# Editing a nanobody against a HicA family toxin

The target was a bacterial HicA family toxin from a type II toxin-antitoxin system: MKIKEFIRRLKRAGVTFVAHRSGSSHHMAYRGQRKTPVPVHEGQDYDDQFLREICKHLGLDPREIVP

The starting nanobody, numbered sequentially along the chain like the target, was: QVQLVESGGGLVQAGGSLRLSCAVSGRTYSIFLSGWFRQAPGKEREFVATIDYGGTSALYADSVKGRFTISRDTAKNMVFLQMNSLKIEDTALYYCAVMLLGSYGDERSPNSYAYWGQGTQVTVSS

The predicted pose of the binder on its target:
Amino acid sequence: MKIKEFIRRLKRAGVTFVAHRSGSSHHMAYRGQRKTPVPVHEGQDYDDQFLREICKHLGLDPREIVP
Amino acid sequence: QVQLVESGGGLVQAGGSLRLSCAVSGRTYSIFLSGWFRQAPGKEREFVATIDYGGTSALYADSVKGRFTISRDTAKNMVFLQMNSLKIEDTALYYCAVMLLGSYGDERSPNSYAYWGQGTQVTVSS
């Protein structure tokens, strides 16, 4: 899945994003008290298992975001 | 659980080149960043380079920019450090390390990395 589409689905599920710092390859994603880094650089598909791990760290059902 | 095994260290003359390898095994899909650190005798462990899961974004210490290149082979779960134009001050024990999604922190800080290899020695002679 393209990282932009993944981020869009997370935002629809109530996830908010904050830029980590200048020059960083990722943003911080938050959902309630949960947080995880999310890569923001495009150009290739990310492995679905990796994206599903991000969902788990945010307390989301991976099957609903990355079917 | 993630296991890391470094290889490729050795003795090399100043101006020479060396390629380090890191074999990564275990729960590799939980890895967010893969990086290289080094420690010279009597000094603290210092950041060298890190690369993201997709292999598209790398970060380098200022002291190695333009000389070292980090890369990865995701299919083989390998991380590499190509070291060119080596200097005597590059002499150190080089560690491969990984940052997990669940233990996020500063990309340059050793404390943010959960699993470490045993290190491979690089010695640069004049």

All structures and binding effects described here came from computational prediction, not laboratory measurement.

## CDR2 and its neighboring loops

The first mutant was Y53F/T56N/G102S/G105Y. In the binder's CDR2, Y53 lay against target Y46, D47 and F50 and hydrogen-bonded to D47, while T56 met target Q44. In CDR3, G102 and G105 grazed target H57 and H20, respectively. The mutant was predicted to hold the target more weakly than the template (the best design so far, here the starting one). No reliable binding mode emerged, and no single edit could be blamed.

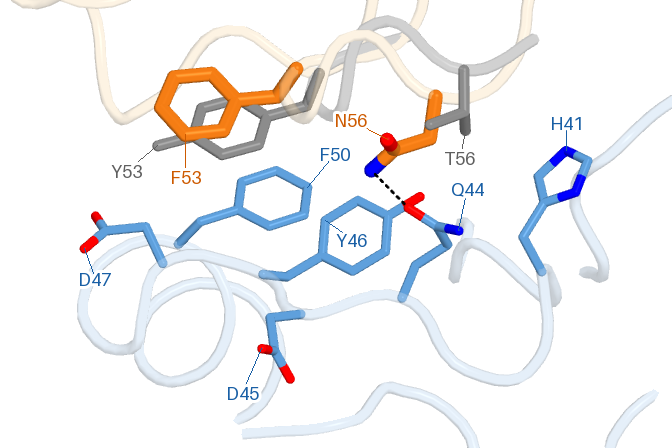
Y53F and T56N near target Q44, Y46, D47 and F50, with old side chains gray, new ones orange and target residues blue. Only one of the repeated predictions is pictured each time, with dashes for its possible hydrogen bonds; the text counts only contacts that most of the models share.

G54A changed a CDR2 glycine whose backbone hydrogen-bonded to target Q44. In the prediction, it roughly matched the template and was not kept. The alanine rested on target Y46 instead, perhaps trading one modest contact for another.

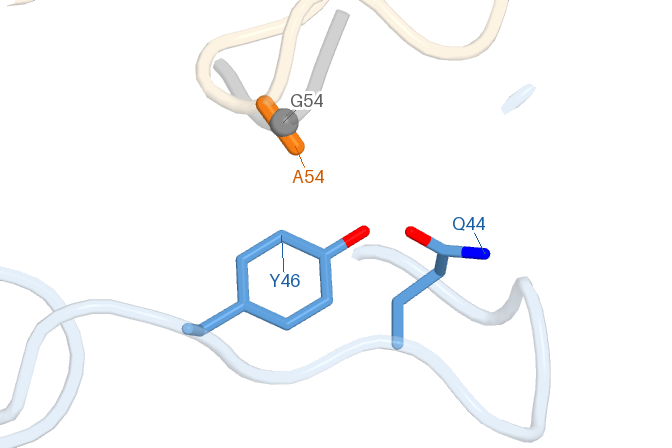
G54A beside target Q44 and Y46.

Y29R/G102W/D106K/E107N spanned two loops. Y29 in CDR1 leaned on target Q49 and E53. In CDR3, G102 brushed target H57, D106 had no stable partner, and E107 skimmed target S24 and H26. The set pushed predicted binding sharply downward. Its placement was uncertain, although burying a tryptophan or removing CDR3's acidic groups could have been costly.

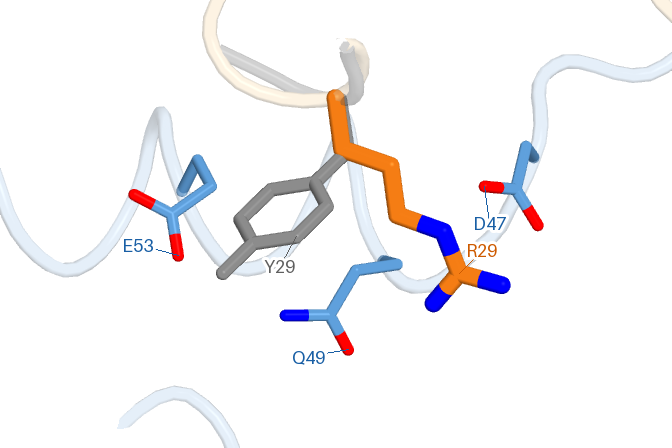
Y29R near target D47, Q49 and E53, with the mutant laid onto the template's pose.

## Around target H26 and P37

E107Y changed only the glutamate that skimmed target S24 and H26. It was predicted to destabilize the complex, and the binder could not be positioned reliably. Such light contacts did not explain the loss.

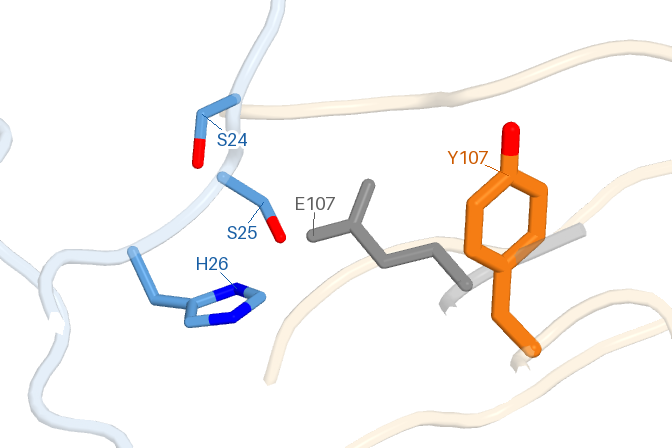
E107Y beside target S24, S25 and H26.

F32T replaced a CDR1 ring that sat on target H26, P37 and P39. This mutant came out behind the template in the prediction. No dependable pose was found, but a small, polar threonine probably covered those rings poorly.

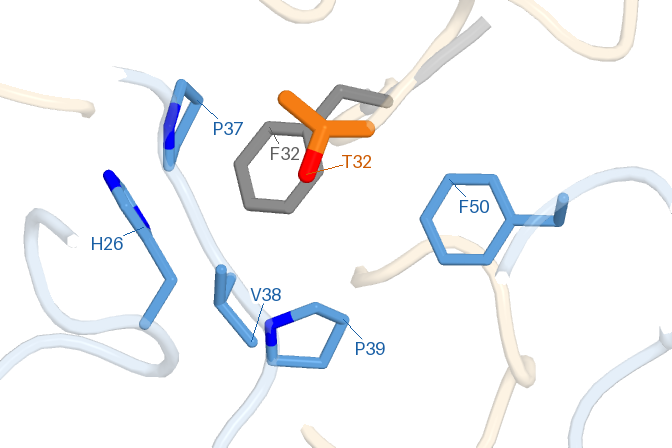
F32T facing target H26, P37, V38, P39 and F50.

Next came Y29D/L33I/G54A/L101N. Y29 touched target Q49 and E53, L33 had no lasting contact, G54 bonded to target Q44, and L101 in CDR3 nestled among the target's helical F50, E53, I54 and H57. The modelled interface became much weaker, with no settled geometry. G54A had been harmless alone, so plausible suspects were an aspartate near the target's acidic E53 and a polar asparagine on a largely hydrophobic patch.

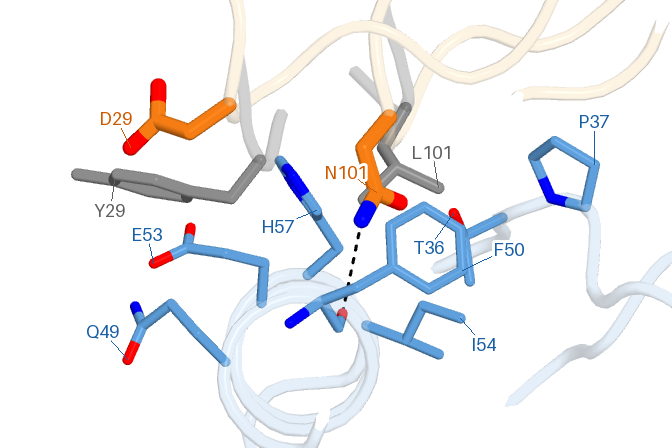
L101N and Y29D near target Q49, F50, E53, I54 and H57.

E107Q returned to the glutamate at the edge of target S24 and H26. The target was again expected to be held more weakly, and the pose was unresolved. Glutamine keeps glutamate's size but lacks its charge, so this mutant and E107Y together suggested that the negative charge mattered.

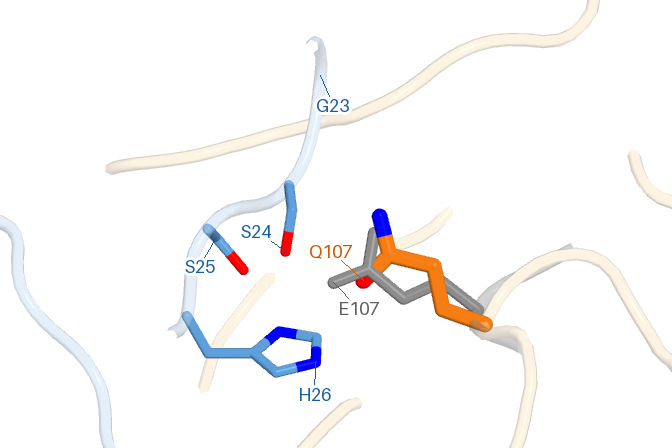
E107Q beside target G23, S24, S25 and H26.

## The region from target H41 to E53 and the CDR3 rim

Y53K removed the ring that met target Y46 and F50 and the hydroxyl that could bond to target D47. Its computed standing was about equal to the template's, and it was not adopted. Lysine kept Y46 and F50 but lost D47, suggesting that neither the ring nor that hydrogen bond was essential.

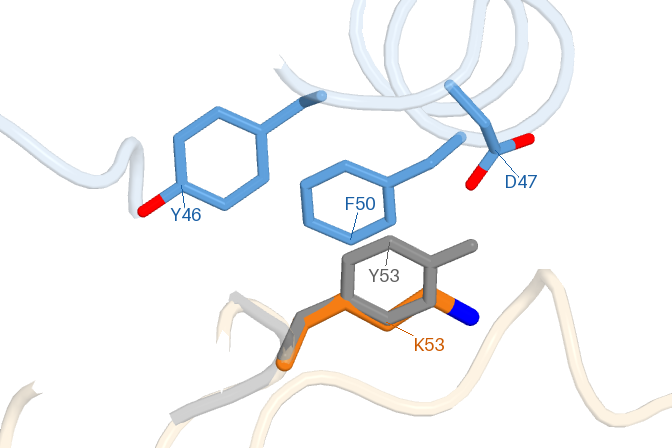
Y53K near target Y46, D47 and F50.

G105S added a small side chain where CDR3 grazed target H20. Predicted binding went essentially nowhere, and the template stayed. The serine found no steady partner, and a new contact between binder F32 and target F50 brought no evident benefit.

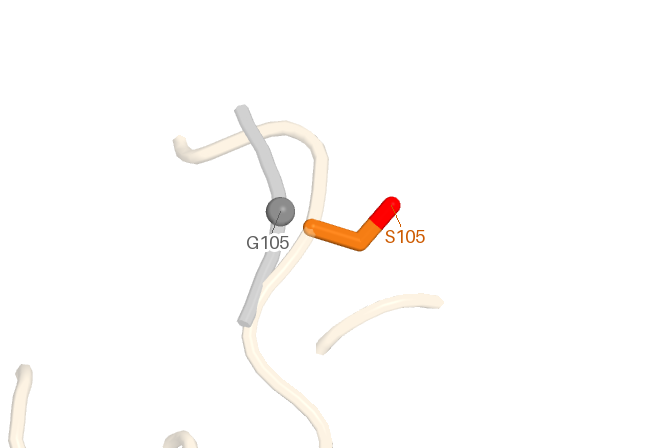
G105S, with no target residue close enough to be drawn.

Y29R, now alone, replaced the tyrosine on target Q49 and E53. It was predicted to stabilize the complex and became the template. Arginine kept both neighbors and probably gained by bringing positive charge to E53. Elsewhere, binder F32 reached target F50, and binder D52 touched and hydrogen-bonded to target Y46, while binder Y53 and L101 left F50 and T56 stopped packing against target Q44. The earlier loss with Y29R therefore probably came from its companion edits.

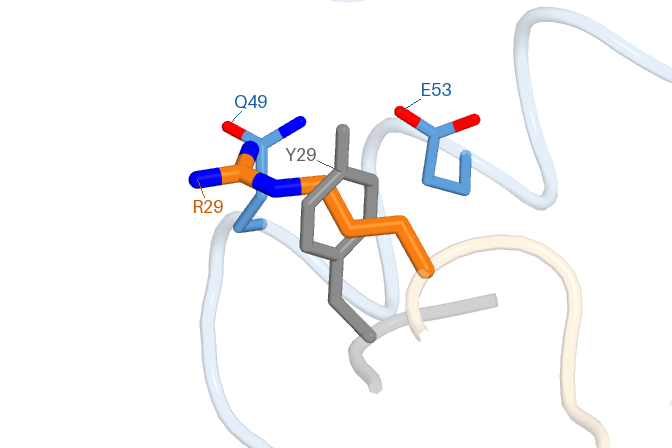
Y29R beside target Q49 and E53.

S57E altered a CDR2 serine that touched target H41 and hydrogen-bonded to it and to Q44. The mutant came out about level with the template in the model and was set aside. Glutamate lay against both residues without those bonds. New contacts from binder Y104 to target H20 and binder D106 to target R21 may have offset the loss.

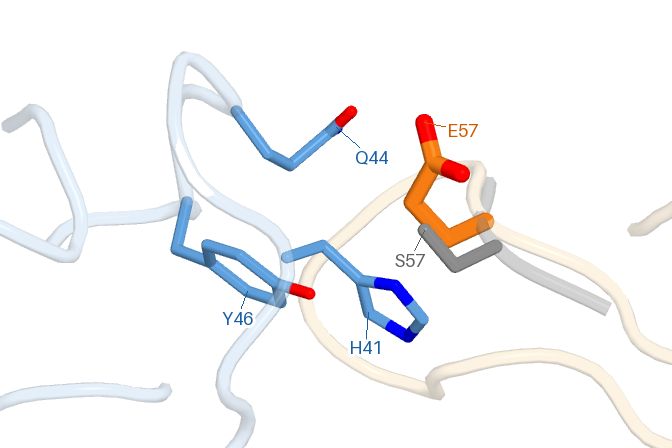
S57E near target H41, Q44 and Y46.

## The target's strands and adjoining loops

F32T was tried again on this template, where the ring covered target H26, P37, V38, P39 and F50. The predicted interface became far weaker, and the binder had no clear placement. The phenylalanine now had a broader footprint, which may explain why shrinking it cost more.

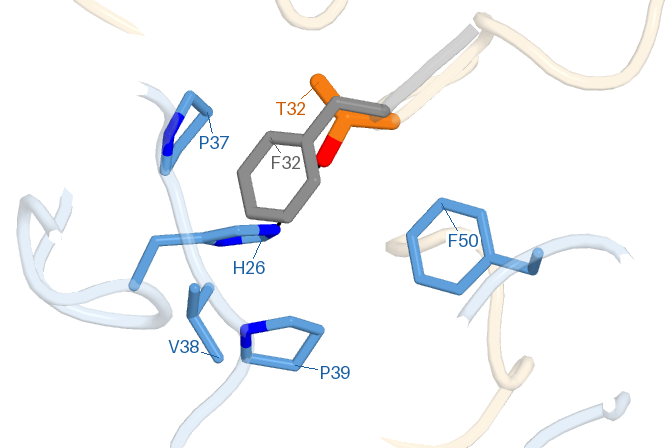
F32T among target H26, P37, V38, P39 and F50.

F32Y/L101A/S103V/D106E changed that same ring and part of CDR3. L101 touched target E53 and H57, S103 brushed target M28, T36 and P37, and D106 formed a salt bridge with target R21. The mutant was predicted to hold the target much more weakly and gave no trustworthy pose. An added hydroxyl at 32 or lost bulk at 101 could have hurt, but the edits could not be separated.

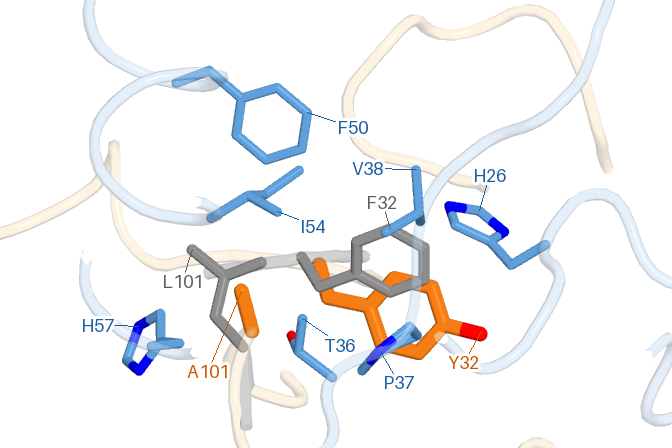
F32Y and L101A near target H26, P37, F50, I54 and H57.

R108K changed a CDR3 arginine that sat close to the like-charged target R21. It roughly matched the template in predicted binding and was dropped. Lysine made no lasting contact, so any repulsion it relieved was probably small.

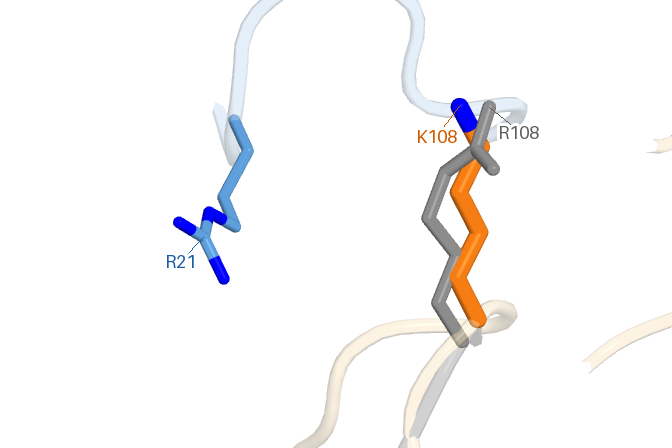
R108K near target R21.

G55F put a ring on a CDR2 glycine that only skimmed target Q44 and Y46. Computed binding hardly moved, and the template stood. The ring found no steady partner, probably because this position offered no pocket. Binder Y104 met target H20, and binder D106 touched target R21 and made a backbone hydrogen bond with H20, without net gain.

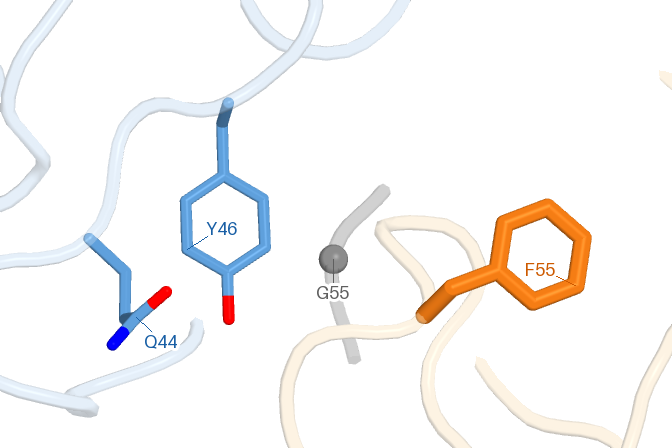
G55F near target Q44 and Y46.

Y104E replaced a CDR3 tyrosine lying on target M28 and K35. It was predicted to stabilize the complex and became the template. Glutamate kept both contacts while adding a salt bridge with K35 and a hydrogen bond to target Y30, the likely sources of the gain. Binder L59 also reached target S25, while binder E107 slipped off target H26.

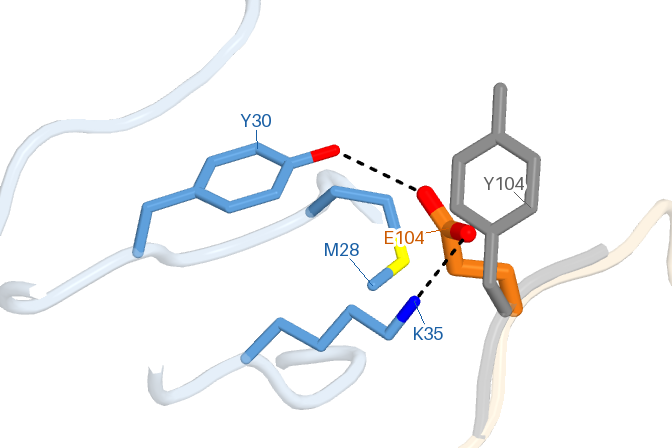
Y104E with target M28, Y30 and K35.

## Around target Y46, F50 and the helical face

F32L/Y53R/G54K/T56I combined CDR1 and CDR2 edits. F32 still covered target H26, P37, V38, P39 and F50, and Y53 by now had no stable partner. G54 shared a backbone hydrogen bond with target D47, and T56 hydrogen-bonded to target Q44. The mutant came out ahead in the prediction, and the whole set entered the template.

Binder R53 lay on target Y46 and F50 and formed a salt bridge with D47. Binder K54 rested on Y46 and hydrogen-bonded to the backbone of target D45, while I56 met target H41 and Q44. Binder L32 retained H26, P37 and P39, so a ring was not required there. Binder L101 and E107 regained F50 and H26, respectively, while D52 lost Y46 and L59 lost S25. Positive charge plausibly suited this acidic target loop, but no edit could be credited alone.

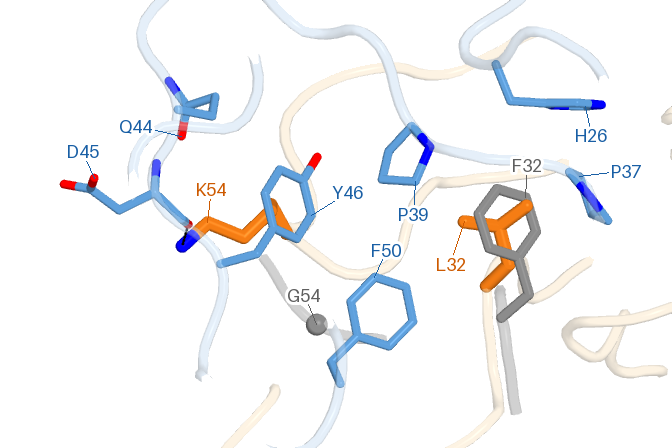
F32L and G54K with target H26, P37, P39, D45 and Y46.

L101W enlarged the leucine seated among target F50, E53, I54 and H57. The modelled interface became far weaker, and the template stayed. No credible pose was obtained, but tryptophan was probably too bulky for the site.

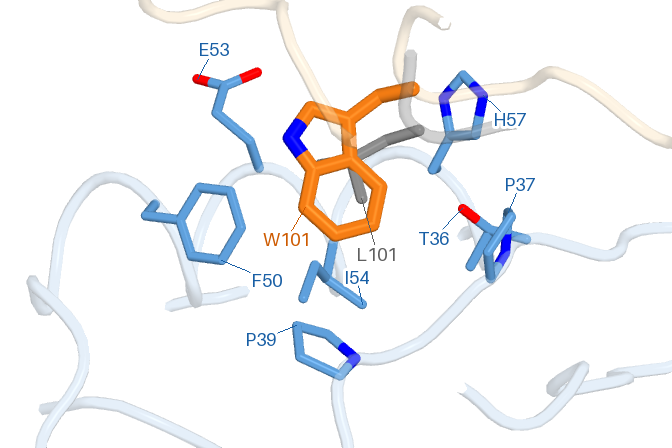
L101W near target F50, E53, I54 and H57.

L101Y offered the same leucine site a smaller ring with a hydroxyl. Here too the target was predicted to be held much more weakly, with no reliable placement. Together, these mutants suggested a site that fitted leucine but not large, flat rings.

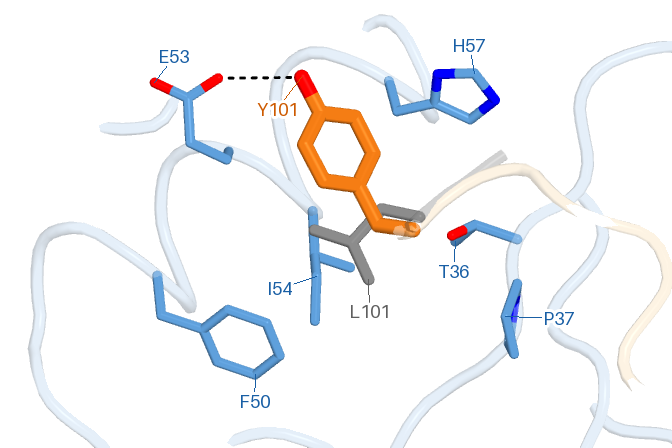
L101Y near target F50, E53, I54 and H57.

## What this target wants from a binder

The best design carried Y29R/F32L/Y53R/G54K/T56I/Y104E. It had a confidently modelled interface and was predicted to bind far better than the start: QVQLVESGGGLVQAGGSLRLSCAVSGRTRSILLSGWFRQAPGKEREFVATIDRKGISALYADSVKGRFTISRDTAKNMVFLQMNSLKIEDTALYYCAVMLLGSEGDERSPNSYAYWGQGTQVTVSS

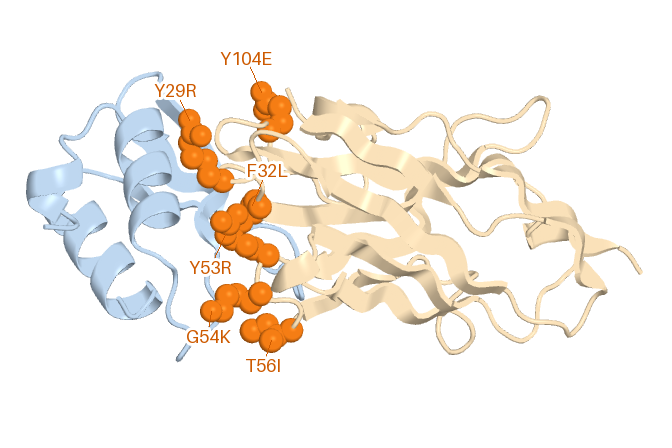
The final complex, with the target pale blue, the binder pale orange and side chains that differ from the start as orange spheres.

The predictions favored hydrophobic anchors of the right size: leucine at binder 101 against target F50, I54 and H57, and leucine or phenylalanine at binder 32 over target H26, P37 and P39. Around these they favored complementary charge, most clearly binder R29, which ended in a salt bridge with target E53, and binder E104 with target K35. Binder R53, K54 and I56 suited the target's H41–D47 stretch, though they were supported only as a group with L32. Binder D106 paired with target R21, and binder E107 ended up hydrogen-bonded to target S24 and the S25 backbone.

The predictions argued against threonine at binder 32, large aromatics at 101 and neutral replacements for E107. The single edits tried at 55, 57, 105 and 108 offered no expected gain.